Student: The target is a T9SS C-terminal target domain-containing protein from the Bacteroidota/Chlorobiota group, possibly a single domain of it: MTYTIPFSVEEKPQLCLIELFDLSQQYIIAEIYRQECQPGAHSVEFDPSIVEDGLEAGVYILRITIGNHSEAYPFRYMP

The starting nanobody is: QVQLQESGGGLVQAGGSLRLSCAASRSLFNVLLLNWYRQPPGMQRELVATIFGVGYTLYADSVKGRFTISRDRARNTVYLQMNSLKPEDTGVYYCNALVSRPGSDGFDNYWGQGTQVTVSS

Here is the predicted structure of the unmutated complex.
Amino acid sequence: MTYTIPFSVEEKPQLCLIELFDLSQQYIIAEIYRQECQPGAHSVEFDPSIVEDGLEAGVYILRITIGNHSEAYPFRYMP
Amino acid sequence: QVQLQESGGGLVQAGGSLRLSCAASRSLFNVLLLNWYRQPPGMQRELVATIFGVGYTLYADSVKGRFTISRDRARNTVYLQMNSLKPEDTGVYYCNALVSRPGSDGFDNYWGQGTQVTVSS
């Protein structure tokens, strides 16, 4: 199953980075996306099956970085 | 450097309430997460509640409906309101902040020293 991660870039091209983070053990599990993006709306497809050693069901954190600003969002993985 | 200081712990009867506070020594910018963890006697530290920089909250199943995490940005403080306390809530409660370092893969990870909560039957 793939998941769609939406985000927007404002004003100018900026580096966009999406990471999956394990809150319980506080480490970065995987880099989902790293691209310079033009202004506008964007979507990234994420397939959790590509995570090395597999991803267990649970709640994780998505960190989305656009330029020099980062935000964290909950990600519920229920295969 | 940022220092986190917990307060509000103590001894309380089952069914009672406590409010924990965690004060940061300065304003925290680029906050990803603010967390409360607890370490029960003889057990591993476990996540209790999370408030995201964007405002979402998460709770461990064992505390849902009884505990509420909140944040006062003006006071640089995060709270844990604990109601309907049970003996199994006994433990050392730790405040934790994860702060982004834009332009790198890392983050700054701050922990308080902990506050003891003891719930007697």
């Amino acid at each position: 199953m793939t998941y769609t991660i939406p985000f927007s870039v404002e004003e100018k091209p900026q580096l966009c980075l999406i990471e999956l983070f394990d809150l319980s053990q506080q480490y970065i599990i995987a880099e989902i996306y790293r691209q310079e993006c033009q202004p506008g709306a964007h979507s990234v497809e994420f397939d959790p099956s590509i995570v090395e050693d597999g991803l267990e069901a649970g709640v994780y954190i998505l960190r989305i970085t656009i330029g020099n600003h980062s935000e964290a969002y909950p990600f519920r993985y229920m295969p | 450097q940022v220092q986190l200081q917990e307060s509000g712990g103590g001894l309380v009867q089952a069914g009672g309430s406590l409010r924990l506070s965690c004060a940061a020594s300065r304003s925290l910018f680029n906050v990803l997460l603010l967390n409360w963890y607890r370490q029960p006697p003889g057990m591993q530290r476990e996540l209790v509640a999370t408030i995201f920089g964007v405002g979402y909250t998460l709770y461990a199943d064992s505390v849902k409906g009884r505990f509420t995490i909140s944040r006062d940005r003006a006071r640089n403080t995060v709270y844990l309101q604990m109601n309907s306390l049970k003996p199994e809530d006994t433990g050392v409660y730790y405040c934790n902040a994860l702060v982004s370092r834009p332009g790198s893969d890392g983050f700054d990870n701050y922990w308080g020293q902990g506050t003891q909560v003891t719930v007697s039957s």

Tutor: All structures and binding effects here are computed predictions, not measurements.

Student: Numbering sequentially along each chain, what does P102S do in the binder's CDR3?

Tutor: Predicted affinity is essentially unchanged, so the parent sequence stays. Proline only grazes the target's N68, and serine does the same.

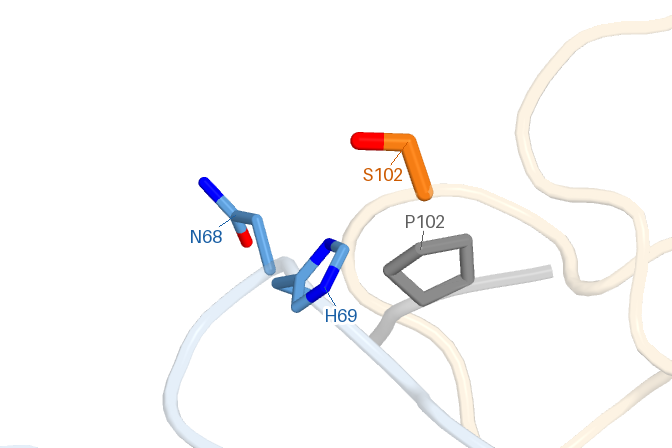
P102S near target N68 and H69, with the old side chain gray, the new one orange and target residues blue. Throughout, dashed lines are the polar contacts of just the one model drawn; a bond that most other predictions lack is treated as absent in the text.

Student: What about F107Y, in the same loop?

Tutor: It ties with the parent sequence by the score and is not kept. Either ring rests against target F21. The hydroxyl adds a hydrogen bond to the backbone of target Q26, and binder D105 now touches target L17, without evident benefit.

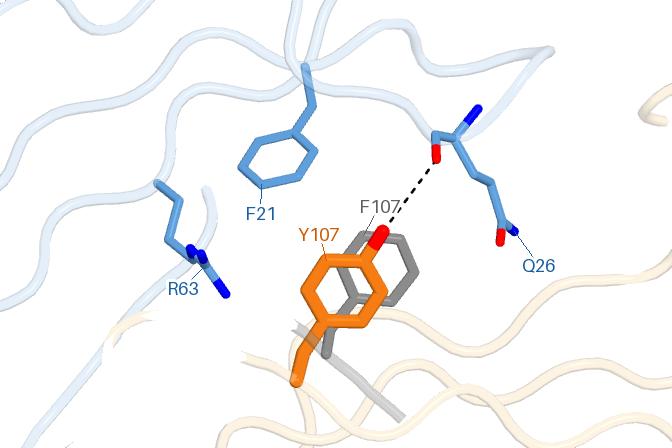
F107Y with target F21, Q26 and R63.

Student: And D105Q?

Tutor: The modelled interface holds level, and aspartate stays. Glutamine reaches target L17, while the hydrogen bond to target R63 persists. That bond uses the binder's backbone, which may explain why the side chain matters little.

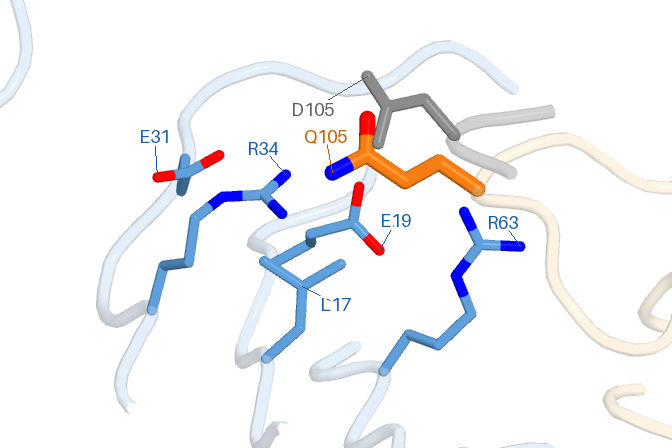
D105Q with target L17, R34 and R63.

Student: How does V54G+Y56R+P102S fare?

Tutor: This mutant is predicted to destabilize the complex greatly. In the parent's CDR2, V54 lies against target E71 and Y73, and Y56 against Y73 and P74. The mutant cannot be placed reliably. P102S is neutral alone, so suspicion falls on the CDR2 substitutions, though their effects cannot be separated.

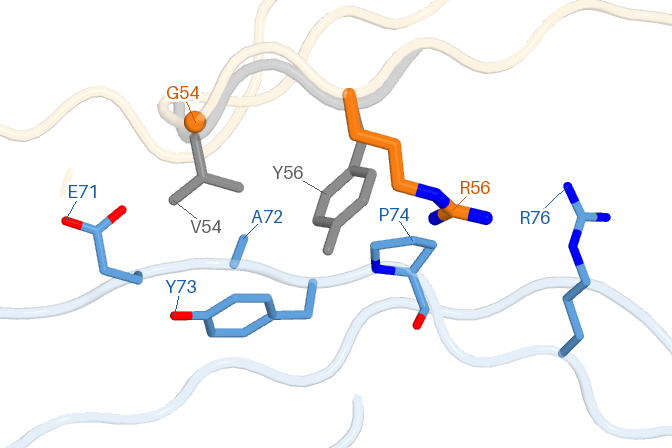
V54G and Y56R laid onto the parent's pose, with target E71, Y73 and P74.

Student: What does V54I do alone?

Tutor: It is expected to make little difference and is set aside. Isoleucine meets the same target residues as valine, E71 and Y73, so its extra carbon seems to add nothing.

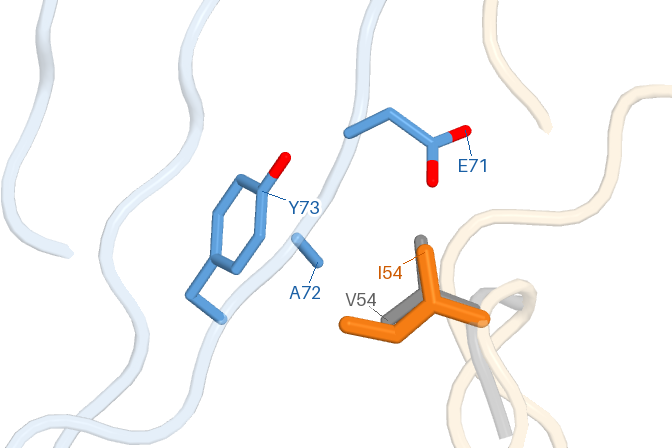
V54I with target E71, A72 and Y73.

Student: And V54P?

Tutor: Predicted affinity increases, and this mutant becomes the parent sequence. Proline also sits against target E71 and Y73, so the contacts don't explain the gain. Its ring restricts the backbone and may hold CDR2 in a suitable shape.

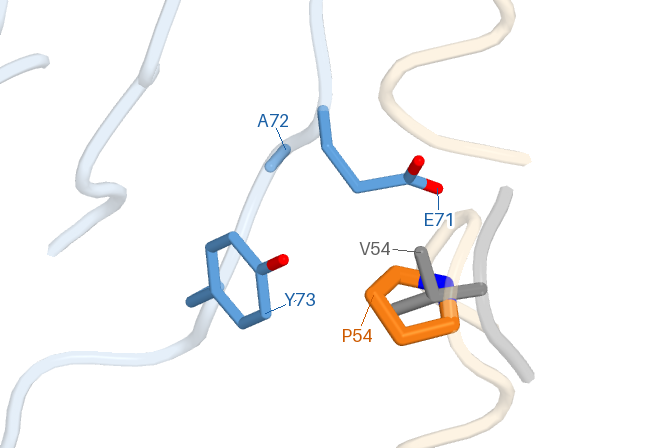
V54P with target E71, A72 and Y73.

Student: What happens with F52I, also in CDR2?

Tutor: The modelled interface deteriorates sharply, so phenylalanine stays. Its ring covers target I61, A72, Y73 and P74, a largely hydrophobic patch. With isoleucine, no dependable binding position emerges. Hydrophobicity alone seems insufficient, and the broad, flat ring probably matters.

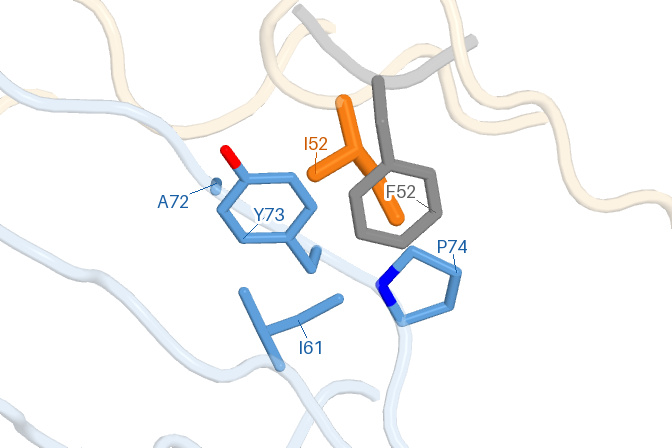
F52I with target I61, A72, Y73 and P74.

Student: Back in CDR3, what about D105E?

Tutor: It is neither superior nor inferior by the score, and is dropped. In this parent, D105 only brushes target I28 and R63. Glutamate contacts L17, forms a salt bridge with R34 and bonds to R63 through its backbone. It also approaches the target's acidic E19 and E31, so repulsion may cancel the gains.

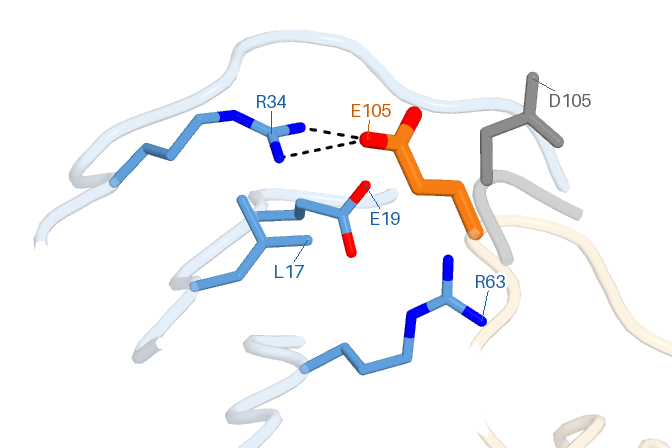
D105E with target L17, E19, R34 and R63.

Student: How does Y56W+L58A+G103I compare?

Tutor: It is expected to hurt badly and is discarded. In the parent, Y56 leans on target Y73 and P74, L58 touches V59, and G103 skims N68. The mutant's placement is uncertain. Tryptophan could crowd its site, alanine could leave a gap, or isoleucine could strain CDR3, but none is isolated.

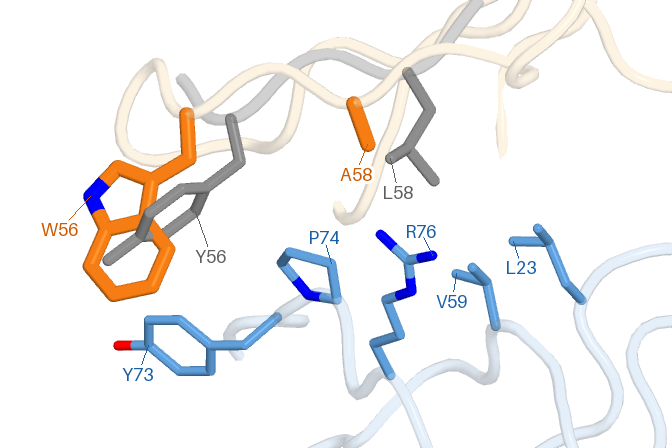
Y56W and L58A with target L23, V59, Y73 and P74.

Student: And F52R+S100V+F107Y?

Tutor: Predicted affinity decreases steeply, so the parent stands. No trustworthy complex emerges to inspect. Arginine brings charge to the hydrophobic patch under F52, and valine cannot make S100's hydrogen bond to target R63. Either could be responsible. F107Y, whose parent ring meets target F21 and Q26, is less suspect, being neutral alone in an earlier parent.

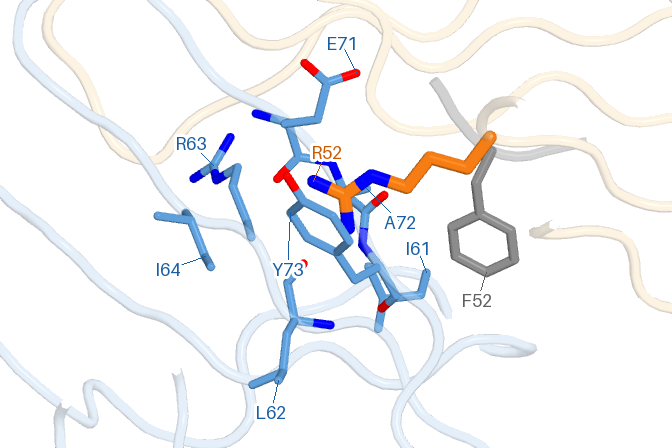
F52R laid onto the parent's pose, with target I61, R63, A72 and Y73.

Student: What about N30H+G53R+P54Y?

Tutor: The modelled interface improves, and all three substitutions enter the parent sequence. In CDR1, N30 hydrogen-bonds to target H69 and the backbone of N68 and S70, whereas histidine makes no lasting contact. G53 hardly reaches the target, but arginine forms a salt bridge with E71 and a hydrogen bond to the backbone of S70. Y54 keeps proline's contact with Y73 but not with E71.

Elsewhere, the binder's Y56 trades target Y73 for a hydrogen bond to R76, F107 replaces F52 against I61, and R63 loses binder L32 but gains a bond to the backbone of binder S104. R53 is a plausible contributor, but cannot be credited alone.

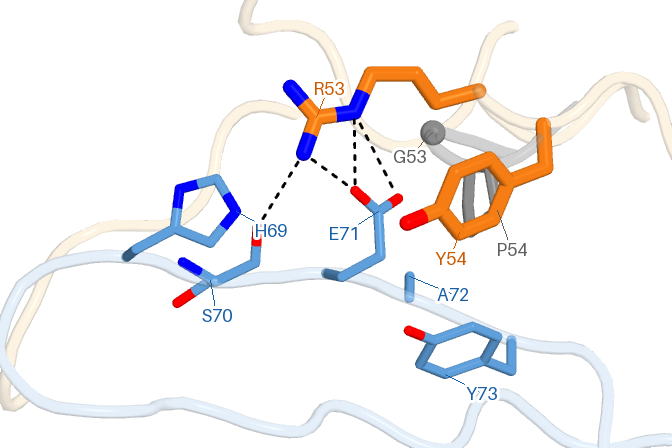
G53R and P54Y with target S70, E71 and Y73.

Student: From there, what does Y54D do?

Tutor: It is predicted to destabilize the complex severely and is not adopted. Tyrosine lies against target Y73, while the aspartate mutant has no reliable placement. Aspartate offers little nonpolar surface and would put negative charge near target E71, a likely mismatch.

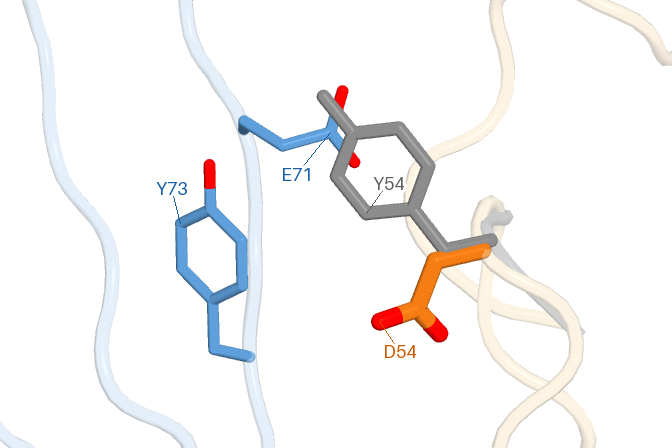
Y54D laid onto the parent's pose, with target E71 and Y73.

Student: And L32G, in CDR1?

Tutor: This mutant is far inferior by the score, so leucine remains. L32 nestles against target S70, E71 and A72, where glycine holds no stable contact. Binder R53 and Y56 also lose their hydrogen bonds to target S70 and R76. New contacts, including binder T50 with target L23 and Y54 with E71, don't compensate. Leucine probably helps seat the neighboring loop too.

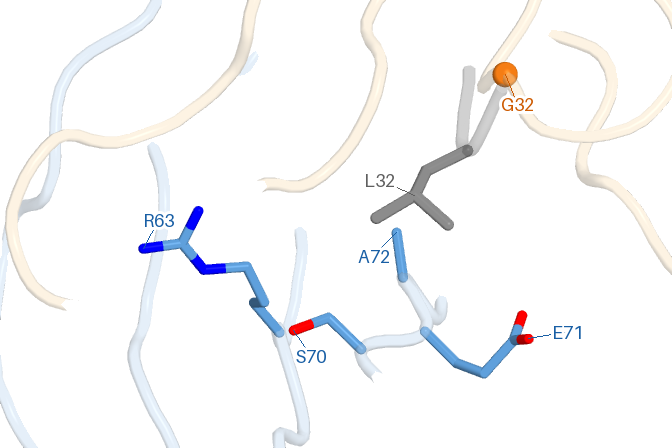
L32G with target R63, S70, E71 and A72.

Student: What does L58E do in CDR2?

Tutor: It is expected to help and is carried forward. Glutamate touches target L23 and V59 just as leucine does, and binder Y54 gains a hydrogen bond to target E71. The nearby target R76 might welcome a negative charge, but no salt bridge appears in this model, so the cause is uncertain.

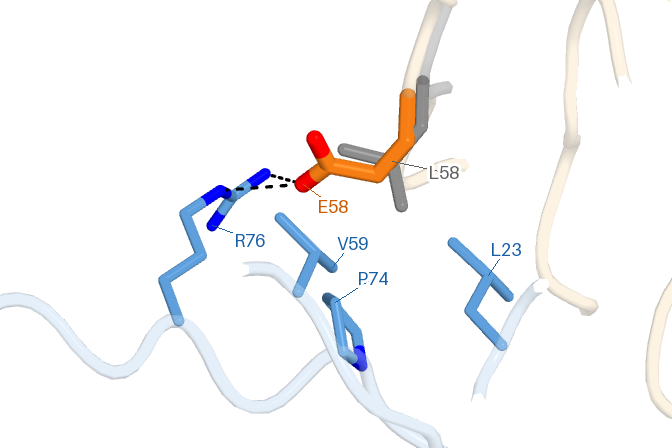
L58E with target L23, V59, P74 and R76.

Student: What about Y54P?

Tutor: The substitution is predicted to stabilize the complex, giving a new parent sequence. Proline gives up tyrosine's hydrogen bond to target E71 but still fits against E71 and Y73. Binder Y56 regains target Y73 and E58 reaches P74, while L32 loses E71. Proline now beats both valine and tyrosine in their respective backgrounds, suggesting that loop shape counts for more than that hydrogen bond.

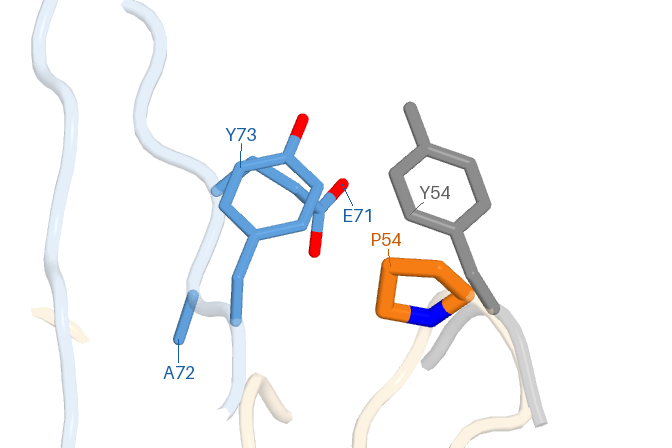
Y54P with target E71, A72 and Y73.

Student: And S100Q, in CDR3?

Tutor: There is a large decrease in predicted affinity, and serine is retained. S100 hydrogen-bonds to target R63 and S70, whereas glutamine finds no consistent partner. The binder shifts, and the backbone of its S104 loses R63. Glutamine is polar too, but probably too long for this spot.

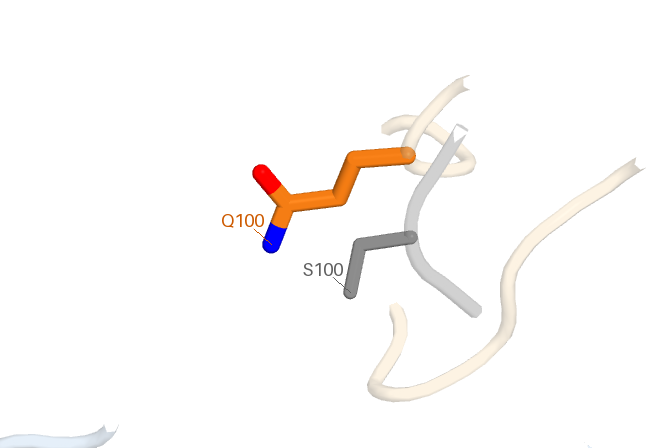
S100Q, with the parent laid onto the new pose and no target residue close enough to draw.

Student: How does E58Y fare?

Tutor: The modelled interface is about as good as before, so glutamate stays. In this parent, E58 touches target V59 and P74 and forms a salt bridge with R76. Tyrosine lies against L23 and V59 instead. Its nonpolar contact may offset the lost bridge, which appears dispensable.

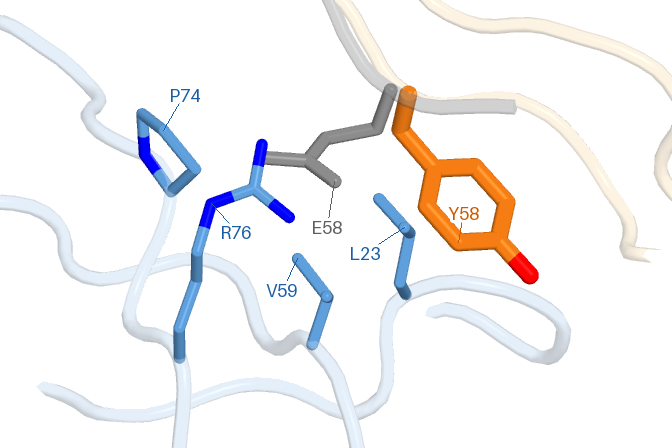
E58Y with target L23, V59, P74 and R76.

Student: Which design is best overall?

Tutor: The one carrying N30H+G53R+V54P+L58E relative to the start. It is far superior by the score, and its interface is predicted with confidence: QVQLQESGGGLVQAGGSLRLSCAASRSLFHVLLLNWYRQPPGMQRELVATIFRPGYTEYADSVKGRFTISRDRARNTVYLQMNSLKPEDTGVYYCNALVSRPGSDGFDNYWGQGTQVTVSS

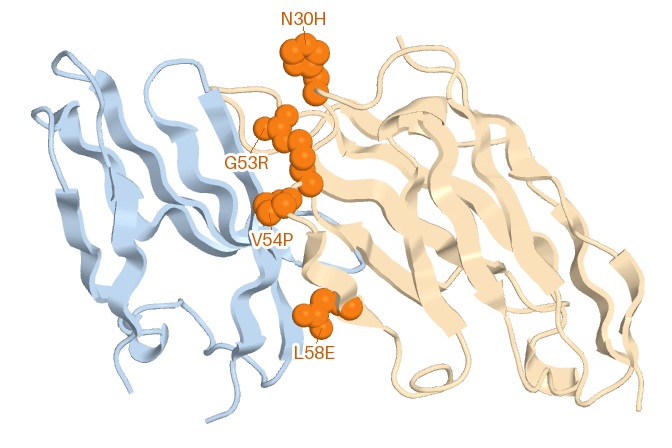
The final complex, with the target pale blue, the binder pale orange and side chains that differ from the start as orange spheres.

Student: What does this target want from a binder?

Tutor: The predictions favor nonpolar cover along its strands: the binder's aromatic F52 over target I61, A72, Y73 and P74, with L32 against S70 and A72. Proline is preferred at binder position 54, beside target E71 and Y73. Binder Y56 and F107 add aromatic contacts, with tyrosine tolerated at 107.

They also favor well-placed polar groups. The small S100 bonds to target R63 and S70, and the CDR3 backbone also holds R63. R53 pairs with target E71, though its own contribution is untested, as are the bonds from binder Y37, N96 and N109 to target Q26. Position 58 suits glutamate or tyrosine, while 102 and 105 tolerate the single substitutions tried.

The predictions argue against removing the ring at 52 or the side chain at 32, placing aspartate at 54, or lengthening serine 100 to glutamine. An added hydrogen bond or salt bridge does not by itself ensure higher predicted affinity.